Engineer: The target is ribose 1,5-bisphosphate phosphokinase PhnN from Azotobacter vinelandii.

Target sequence: MGGRLIYLMGASGSGKDSLLEAVRERVLAAGGRIVRRVVTRSPEAVGEDALGVSPERFEQLLAEGAFALHWRANGLAYGIPRQIDDWLVDGRDVLINGSRGHLAAARRRYPELCAVLLTVEPQVLRQRLLARGRETIEEIEARLARNARLPLDGEDCQRLDNSASLAQTAEALLRLIRKRACA

Starting minibinder sequence: SKLEQAQEFLLKVVREYLGEDAYRAYRRKVRAARTEEEKERVARQMFRAIAKVAPDDNLDDIISFLRHEFGISEGFLYSKN

Backbone model:
Amino acid sequence: MGGRLIYLMGASGSGKDSLLEAVRERVLAAGGRIVRRVVTRSPEAVGEDALGVSPERFEQLLAEGAFALHWRANGLAYGIPRQIDDWLVDGRDVLINGSRGHLAAARRRYPELCAVLLTVEPQVLRQRLLARGRETIEEIEARLARNARLPLDGEDCQRLDNSASLAQTAEALLRLIRKRACA
Amino acid sequence: SKLEQAQEFLLKVVREYLGEDAYRAYRRKVRAARTEEEKERVARQMFRAIAKVAPDDNLDDIISFLRHEFGISEGFLYSKN
């Protein structure tokens, strides 16, 4: 039986990057892989959610057949490395940072993918962001407003609540992967 | 400048989500803006127009790009001024 693609989605501030980091060692130890998107932005850009490449480098990679999935949106280009196909054939589960906008295309290529939506209650998110002290009040309110507009209710995906501890959410994600609940 | 580059990026995204008529209207505003304050206001107007229609995940990528490439914060984008 081949591996499964885990397509993790979540609005800004849902804790998607923190969750991926929290599960990284245990996913790798179990033989899985976590892959970041390739995106046309500065390679110097801060962010562990994507690997930045120039537009010229992106076109070179595309011409070389380097991507399993690729698309254009938001004035940008995006790619998922073809290496995930090798890992999936080898029976390894692969986690990627996905988006709602490309879930349908991803499902056409990977019909058995497991779509996971990470959610956080607004009041819990507010408390977390205030306690961290990294954002301005305007930035916090903007993130809360964006989360309120996330319209995936009733979509064919597994919901994963990140309102309690990160450790609890990480355990829930690992159980979901082991049980193949999305299959 | 970085703000001007951000305006050019936002114009491209306006065209994608809001179409050619909106693109032309905002292009005129970008070209007419002379002061830093005027340029900032037009950038915020474009961002807010995009935010009304773009899916949240796509909006997150746009915000991340603006911050990392041009130093434009989320607070700036949502500011009333």

Analyst: All structures and binding effects here are computed predictions that experiments would have to confirm.

Engineer: Imagine a mutant that differs from the starting binder, our first reference, only by tryptophan in place of Glu74. How would its affinity compare?

Analyst: Predicted affinity is comparable, so the reference stays. In helix 5, Glu74 forms a salt bridge with target Arg146 and lies against Glu139 and Ala142. Tryptophan rests on target Arg134 and Glu135 instead. New contacts elsewhere, including a salt bridge from binder Asp60 to target Arg143, may offset the loss.

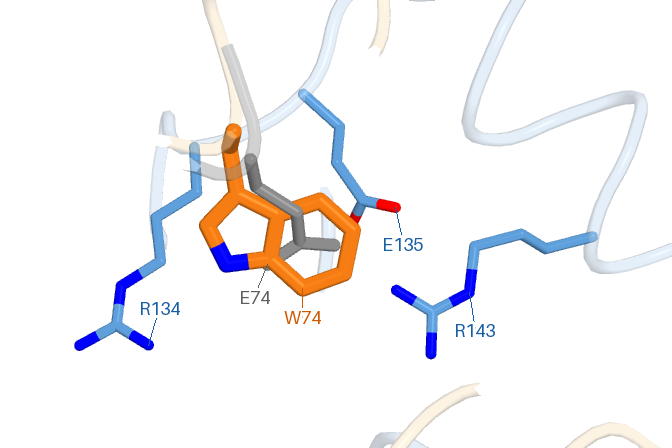
Tryptophan (orange) in place of Glu74 (gray), with target Arg134, Glu135 and Arg143 (blue) and the old binder overlaid on the new pose. Here and below, any dashes link polar atoms that lie close in one sampled model; a bond that most other predictions lack is treated as absent in the text.

Engineer: Do tyrosine in place of Phe9, arginine in place of Lys12 and aspartate in place of Ser64 together weaken binding?

Analyst: No, predicted binding looks unaffected, and none is kept. In helix 1, Tyr9 adds a hydrogen bond to the target's Asn74 backbone, while Arg12 loses lysine's bond to the Gly75 backbone. In helix 4, Asp64 turns a hydrogen bond with target Arg41 into a salt bridge, but sits near the target's negative Asp49. Gains and losses may cancel.

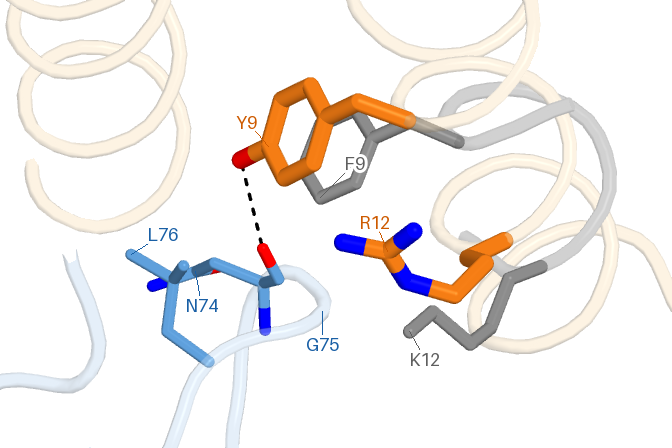
Tyrosine in place of Phe9 and arginine in place of Lys12, with target Asn74, Gly75 and Leu76.

Engineer: Does serine in place of Asp57 make this a weaker binder?

Analyst: Yes, far weaker in the prediction, with no reliable bound arrangement. Asp57, in helix 4, touches target Ser99 and hydrogen-bonds to the Arg100 backbone. Serine is shorter and uncharged, and probably cannot replace the carboxylate there.

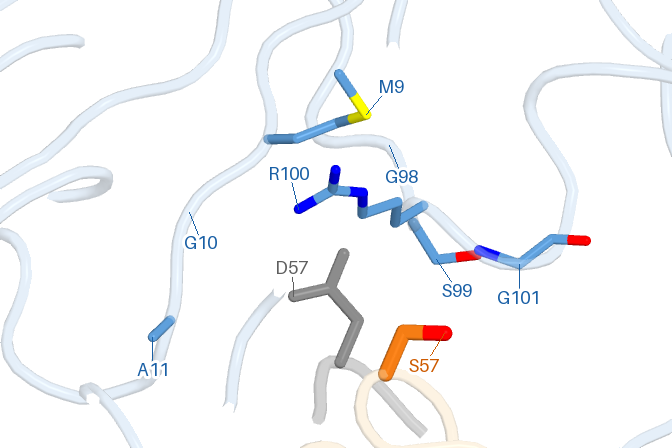
Serine in place of Asp57, with target residues including Ser99, Arg100 and Gly101.

Engineer: Is binding enhanced by asparagine in place of Lys12, lysine in place of Asn58 and glutamine in place of Ile62?

Analyst: No, predicted binding is greatly diminished, and the binder's placement becomes uncertain. All the original residues meet one target loop, Lys12 at Gly75, and Asn58 and Ile62 at Asn74. That fit may be disrupted, but no single substitution can be blamed.

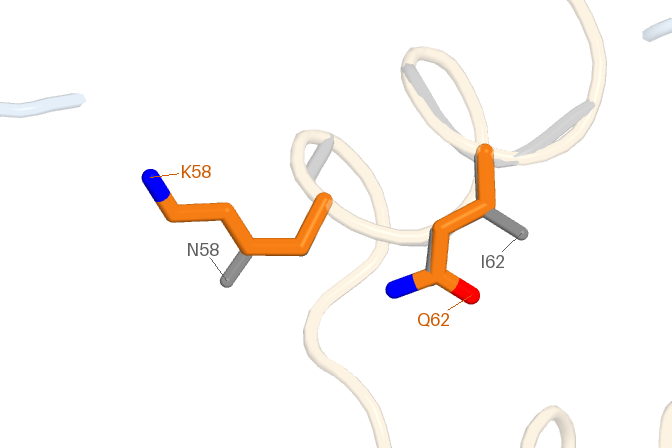
Lysine in place of Asn58 and glutamine in place of Ile62, with the old binder overlaid on the new pose.

Engineer: Suppose the only change is lysine in place of Phe65. How would affinity compare?

Analyst: It is predicted to be lower than the reference's. Phe65, in helix 4, lies against target Arg41 and Leu76. Lysine keeps the Leu76 contact and hydrogen-bonds to the target's Thr40 backbone, but leaves Arg41. A flexible positive chain probably suits that arginine less than a flat ring does.

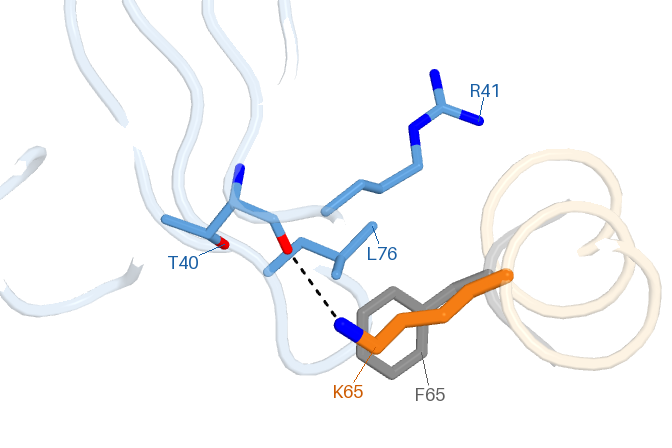
Lysine in place of Phe65, with target Thr40, Arg41 and Leu76.

Engineer: Does methionine in place of Asp56 weaken binding?

Analyst: Probably, though the prediction leaves some doubt. Asp56, in helix 4, makes a salt bridge with target Arg149 and a hydrogen bond to the Leu150 backbone. Methionine loses both, and its packing against target Arg146 and Leu150 may not compensate.

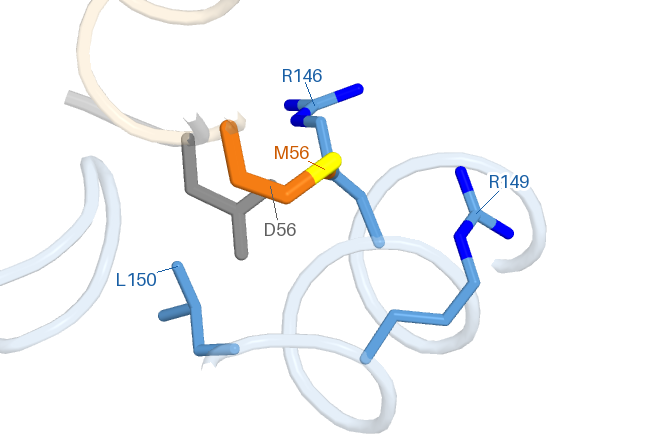
Methionine in place of Asp56, with target Arg146, Arg149 and Leu150.

Engineer: Does alanine in place of Asp57 make the binder weaker?

Analyst: Yes, it is predicted to be far weaker, with no dependable pose. A methyl group cannot accept a hydrogen bond from the target's Arg100 backbone. Together with the serine mutant, this suggests the site needs aspartate's charge or reach.

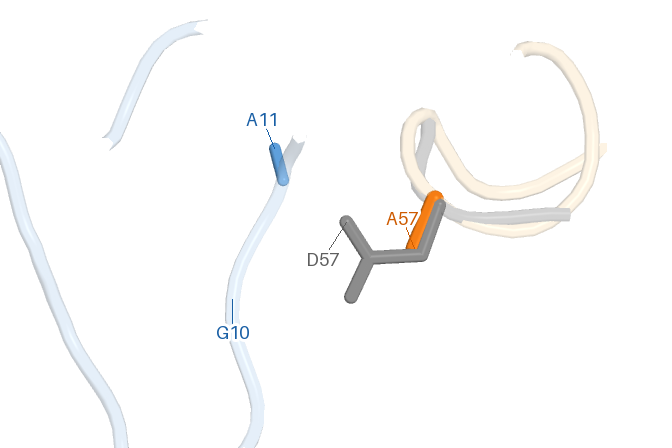
Alanine in place of Asp57, with target Gly10 and Ala11 and the old binder overlaid on the new pose.

Engineer: Is binding enhanced by threonine in place of Asp60?

Analyst: No, computed binding is diminished. Asp60, in helix 4, hydrogen-bonds to the target's Ser12 backbone and forms a salt bridge with Arg146. Threonine still touches Ser12, but loses that backbone bond and offers Arg146 only a hydrogen bond. A carboxylate seems better able to serve both partners.

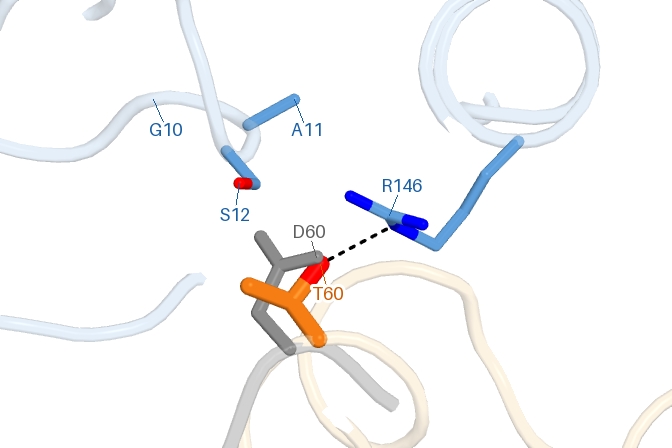
Threonine in place of Asp60, with target Gly10, Ala11, Ser12 and Arg146.

Engineer: Imagine the reference with serine in place of Glu16. How would affinity compare?

Analyst: Predicted affinity is far lower, and no trustworthy complex emerges. From helix 1, Glu16 touches target Ala73 and hydrogen-bonds to the backbone of Asn74 and Gly75. Serine is probably too short to span that gap.

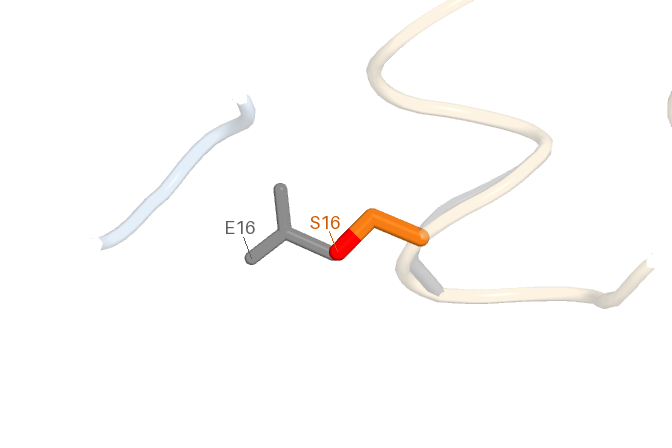
Serine in place of Glu16, with the old binder overlaid on the new pose.

Engineer: Does histidine in place of Val13 weaken binding?

Analyst: Yes, predicted binding drops sharply, leaving the pose unresolved. Val13, in helix 1, only grazes target Asn74 and Gly75, so lost contacts hardly explain it. The larger ring may crowd that loop or disturb the binder's own helices.

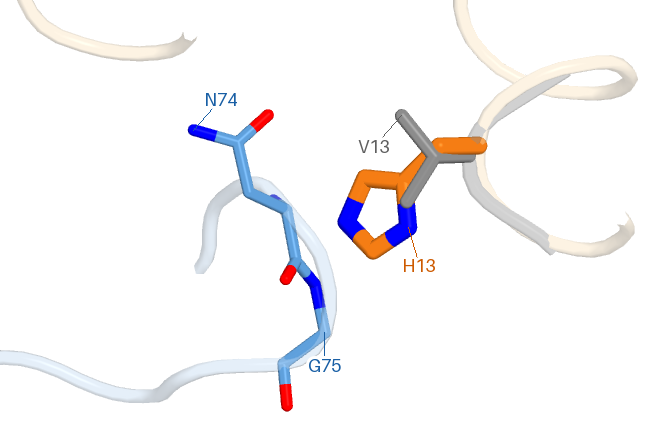
Histidine in place of Val13, with target Asn74 and Gly75 and the old binder overlaid on the new pose.

Engineer: Does threonine in place of Phe9 make this a weaker binder?

Analyst: Yes, much weaker as modelled, with no convincing placement on the target. Phe9 covers target Gly75 and Leu76. Threonine offers much less nonpolar surface and is less suited to a helix, and either could matter.

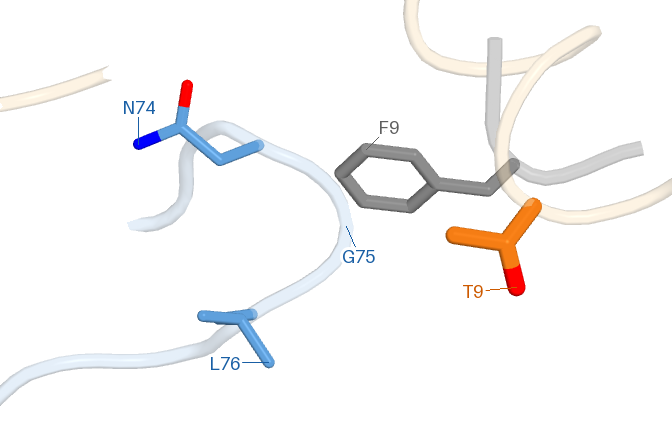
Threonine in place of Phe9, with target Asn74, Gly75 and Leu76.

Engineer: Is binding enhanced by leucine in place of Asp61?

Analyst: No, it is predicted to be greatly diminished, and the bound geometry is unreliable. Asp61, in helix 4, forms a salt bridge with target Arg37 and a hydrogen bond with target Tyr78. Leucine has a similar branched shape but can make neither, which suggests the polar chemistry is what counts.

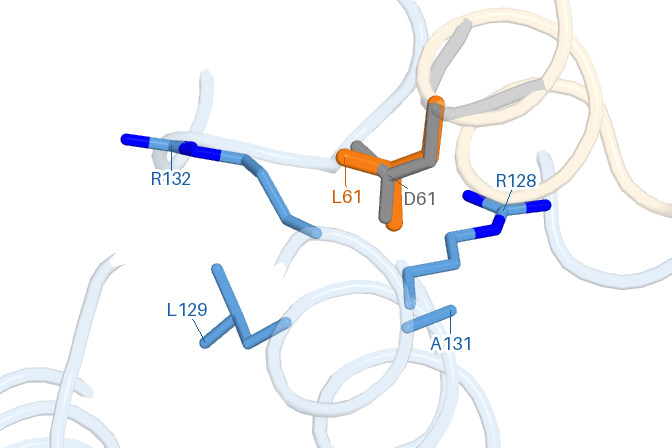
Leucine in place of Asp61, with target Arg128, Leu129, Ala131 and Arg132 and the old binder overlaid on the new pose.

Engineer: Suppose the mutant differs only by leucine in place of Glu36. How would affinity compare?

Analyst: Predicted affinity is slightly higher, and this mutant becomes the reference. Neither residue at this helix 3 position has a lasting target contact, so any effect is presumably indirect. Elsewhere, binder Tyr78 meets target Glu139, and binder Glu74 gains a salt bridge with target Arg132 while nearing the like-charged Glu135.

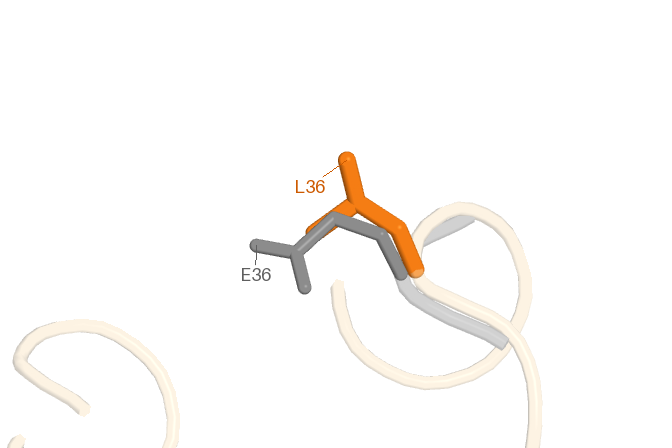
Leucine in place of Glu36, with the old binder overlaid on the new pose.

Engineer: Does leucine in place of Lys12 weaken binding?

Analyst: Yes, by a large predicted margin. Lys12 touches target Gly75 and hydrogen-bonds to its backbone, whereas leucine holds no steady contact. Distant contacts shift too, and binder Asp57 loses a salt bridge with target Arg100. Since arginine is tolerated in an earlier combination, a long, positive side chain may matter more than that particular hydrogen bond.

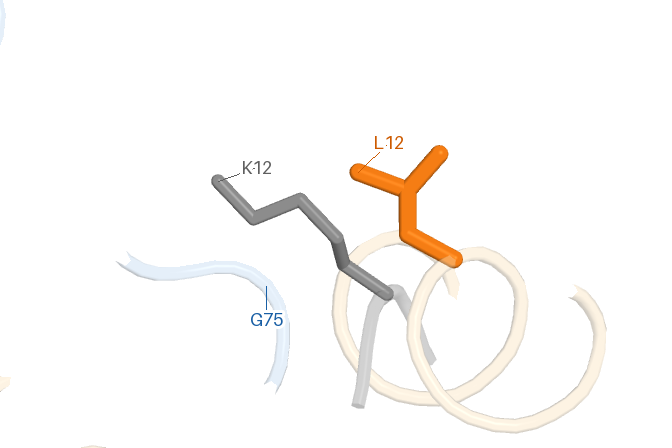
Leucine in place of Lys12, with target Gly75.

Engineer: Does alanine in place of Asn58 make the binder weaker?

Analyst: Yes, it is predicted to be weaker. Asn58, in helix 4, sits against target Asn74 and hydrogen-bonds to it, while alanine scarcely reaches it. Binder Lys12 and Asp57 also lose their bonds to the target backbone, so asparagine may help seat the surrounding interface.

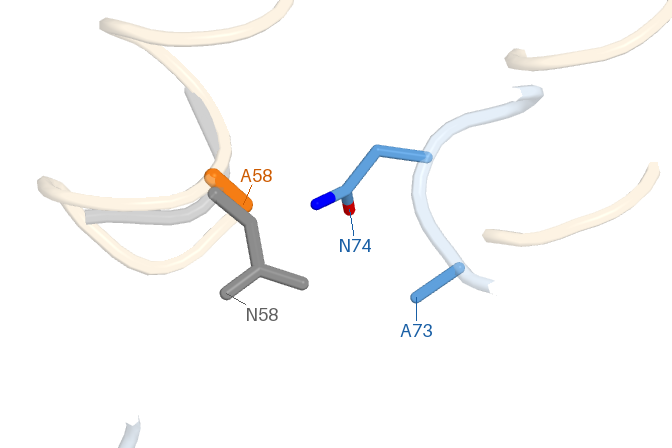
Alanine in place of Asn58, with target Ala73 and Asn74.

Engineer: Is binding enhanced by tyrosine in place of Phe9, glutamine in place of Lys52 and histidine in place of Phe65?

Analyst: Yes, predicted binding is enhanced, and all three join Leu36 in the reference. Tyr9 keeps the ring contacts with target Gly75 and Leu76 and adds a hydrogen bond to the Asn74 backbone. In helix 3, Lys52 only brushes target Arg146, whereas Gln52 bonds to it through its own backbone. His65 preserves the packing against target Arg41 and Leu76. The credit cannot be divided, and Tyr9 also appears in an earlier mutant with no net gain.

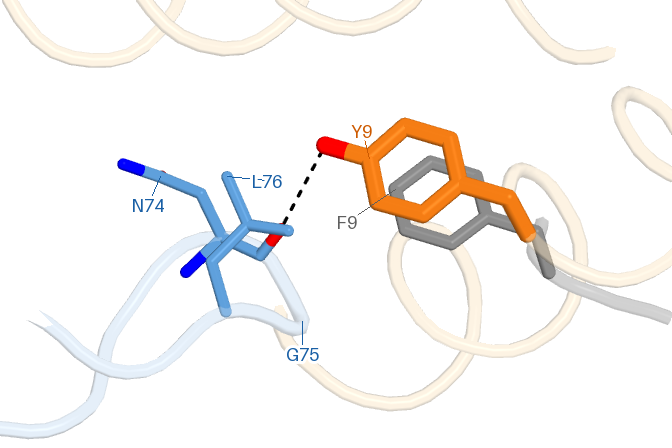
Tyrosine in place of Phe9, with target Asn74, Gly75 and Leu76.

Engineer: Imagine this reference with leucine in place of Ile62. How would affinity compare?

Analyst: Computed affinity is higher, so Leu62 is carried into the reference. Ile62, in helix 4, rests on target Asn74, yet leucine hardly touches it, so direct contact does not explain the gain. Binder Val13 now meets Asn74, and binder Asn58 bonds to it through the backbone instead of the side chain. Moving the side chain's branch outward may let the target loop settle differently.

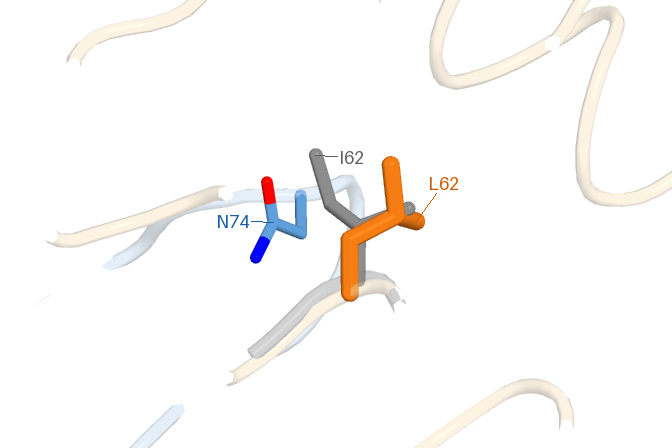
Leucine in place of Ile62, with target Asn74.

Engineer: Does glutamate in place of His65 weaken binding?

Analyst: Yes, it is predicted to, and His65 stays. In the reference, histidine lies against target Arg41 and Leu76 and hydrogen-bonds to Arg41. Glutamate touches both and forms a salt bridge with Arg41. However, binder His68 loses its bond to the target's Val46 backbone, and binder Glu69 loses packing against Arg41 and Ser42. A ring may support these neighbors better than a charge pair does.

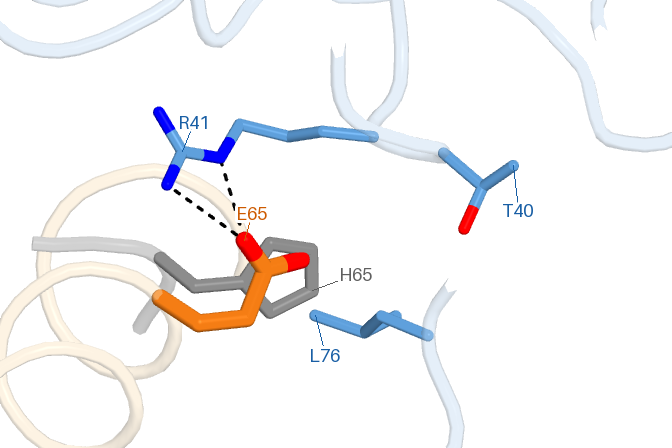
Glutamate in place of His65, with target Thr40, Arg41 and Leu76.

Engineer: Which design is best overall?

Analyst: The one with tyrosine in place of Phe9, leucine in place of Glu36, glutamine in place of Lys52, leucine in place of Ile62 and histidine in place of Phe65. It is predicted to bind far better than the starting design, with a confidently modelled interface.

Its sequence: SKLEQAQEYLLKVVREYLGEDAYRAYRRKVRAARTLEEKERVARQMFRAIAQVAPDDNLDDLISHLRHEFGISEGFLYSKN

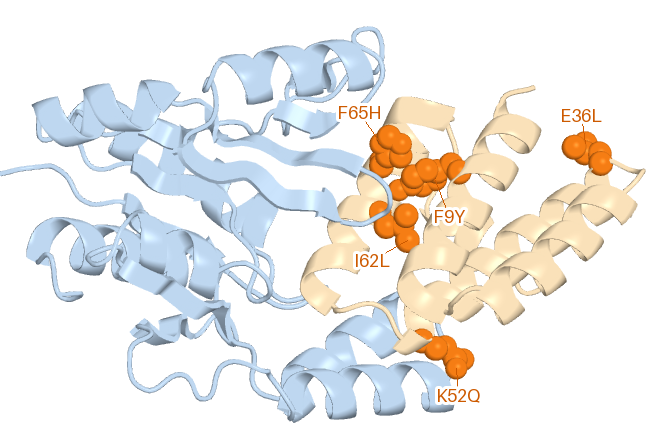
The whole final complex, with the target pale blue, the binder pale orange and side chains that differ from the start as orange spheres.

Engineer: What does this target want from a binder?

Analyst: The predictions favor aspartates along helix 4, facing target arginines and loops. In the best design, Asp57 meets target Ser99 and Arg100, Asp61 pairs with Arg37, and Asp60 bonds to Ser12. Asp56, now paired with target Arg146, probably helps too.

They also favor a close fit around the target loop from Asn74 to Leu76. On the binder, that means an aromatic ring at 9, a long positive side chain at 12, a compact valine at 13, glutamate's reach at 16, asparagine at 58 and leucine over isoleucine at 62. Position 65 does best with a ring, phenylalanine or histidine, against target Arg41 and Leu76. Away from the interface, Leu36 brings a slight predicted benefit.

The predictions argue against removing those helix 4 carboxylates, especially at 57 and 61, shortening the side chains at 9, 16 or 58, and placing leucine at 12 or histidine at 13. They also disfavor both lysine and glutamate at 65, even though glutamate adds a salt bridge.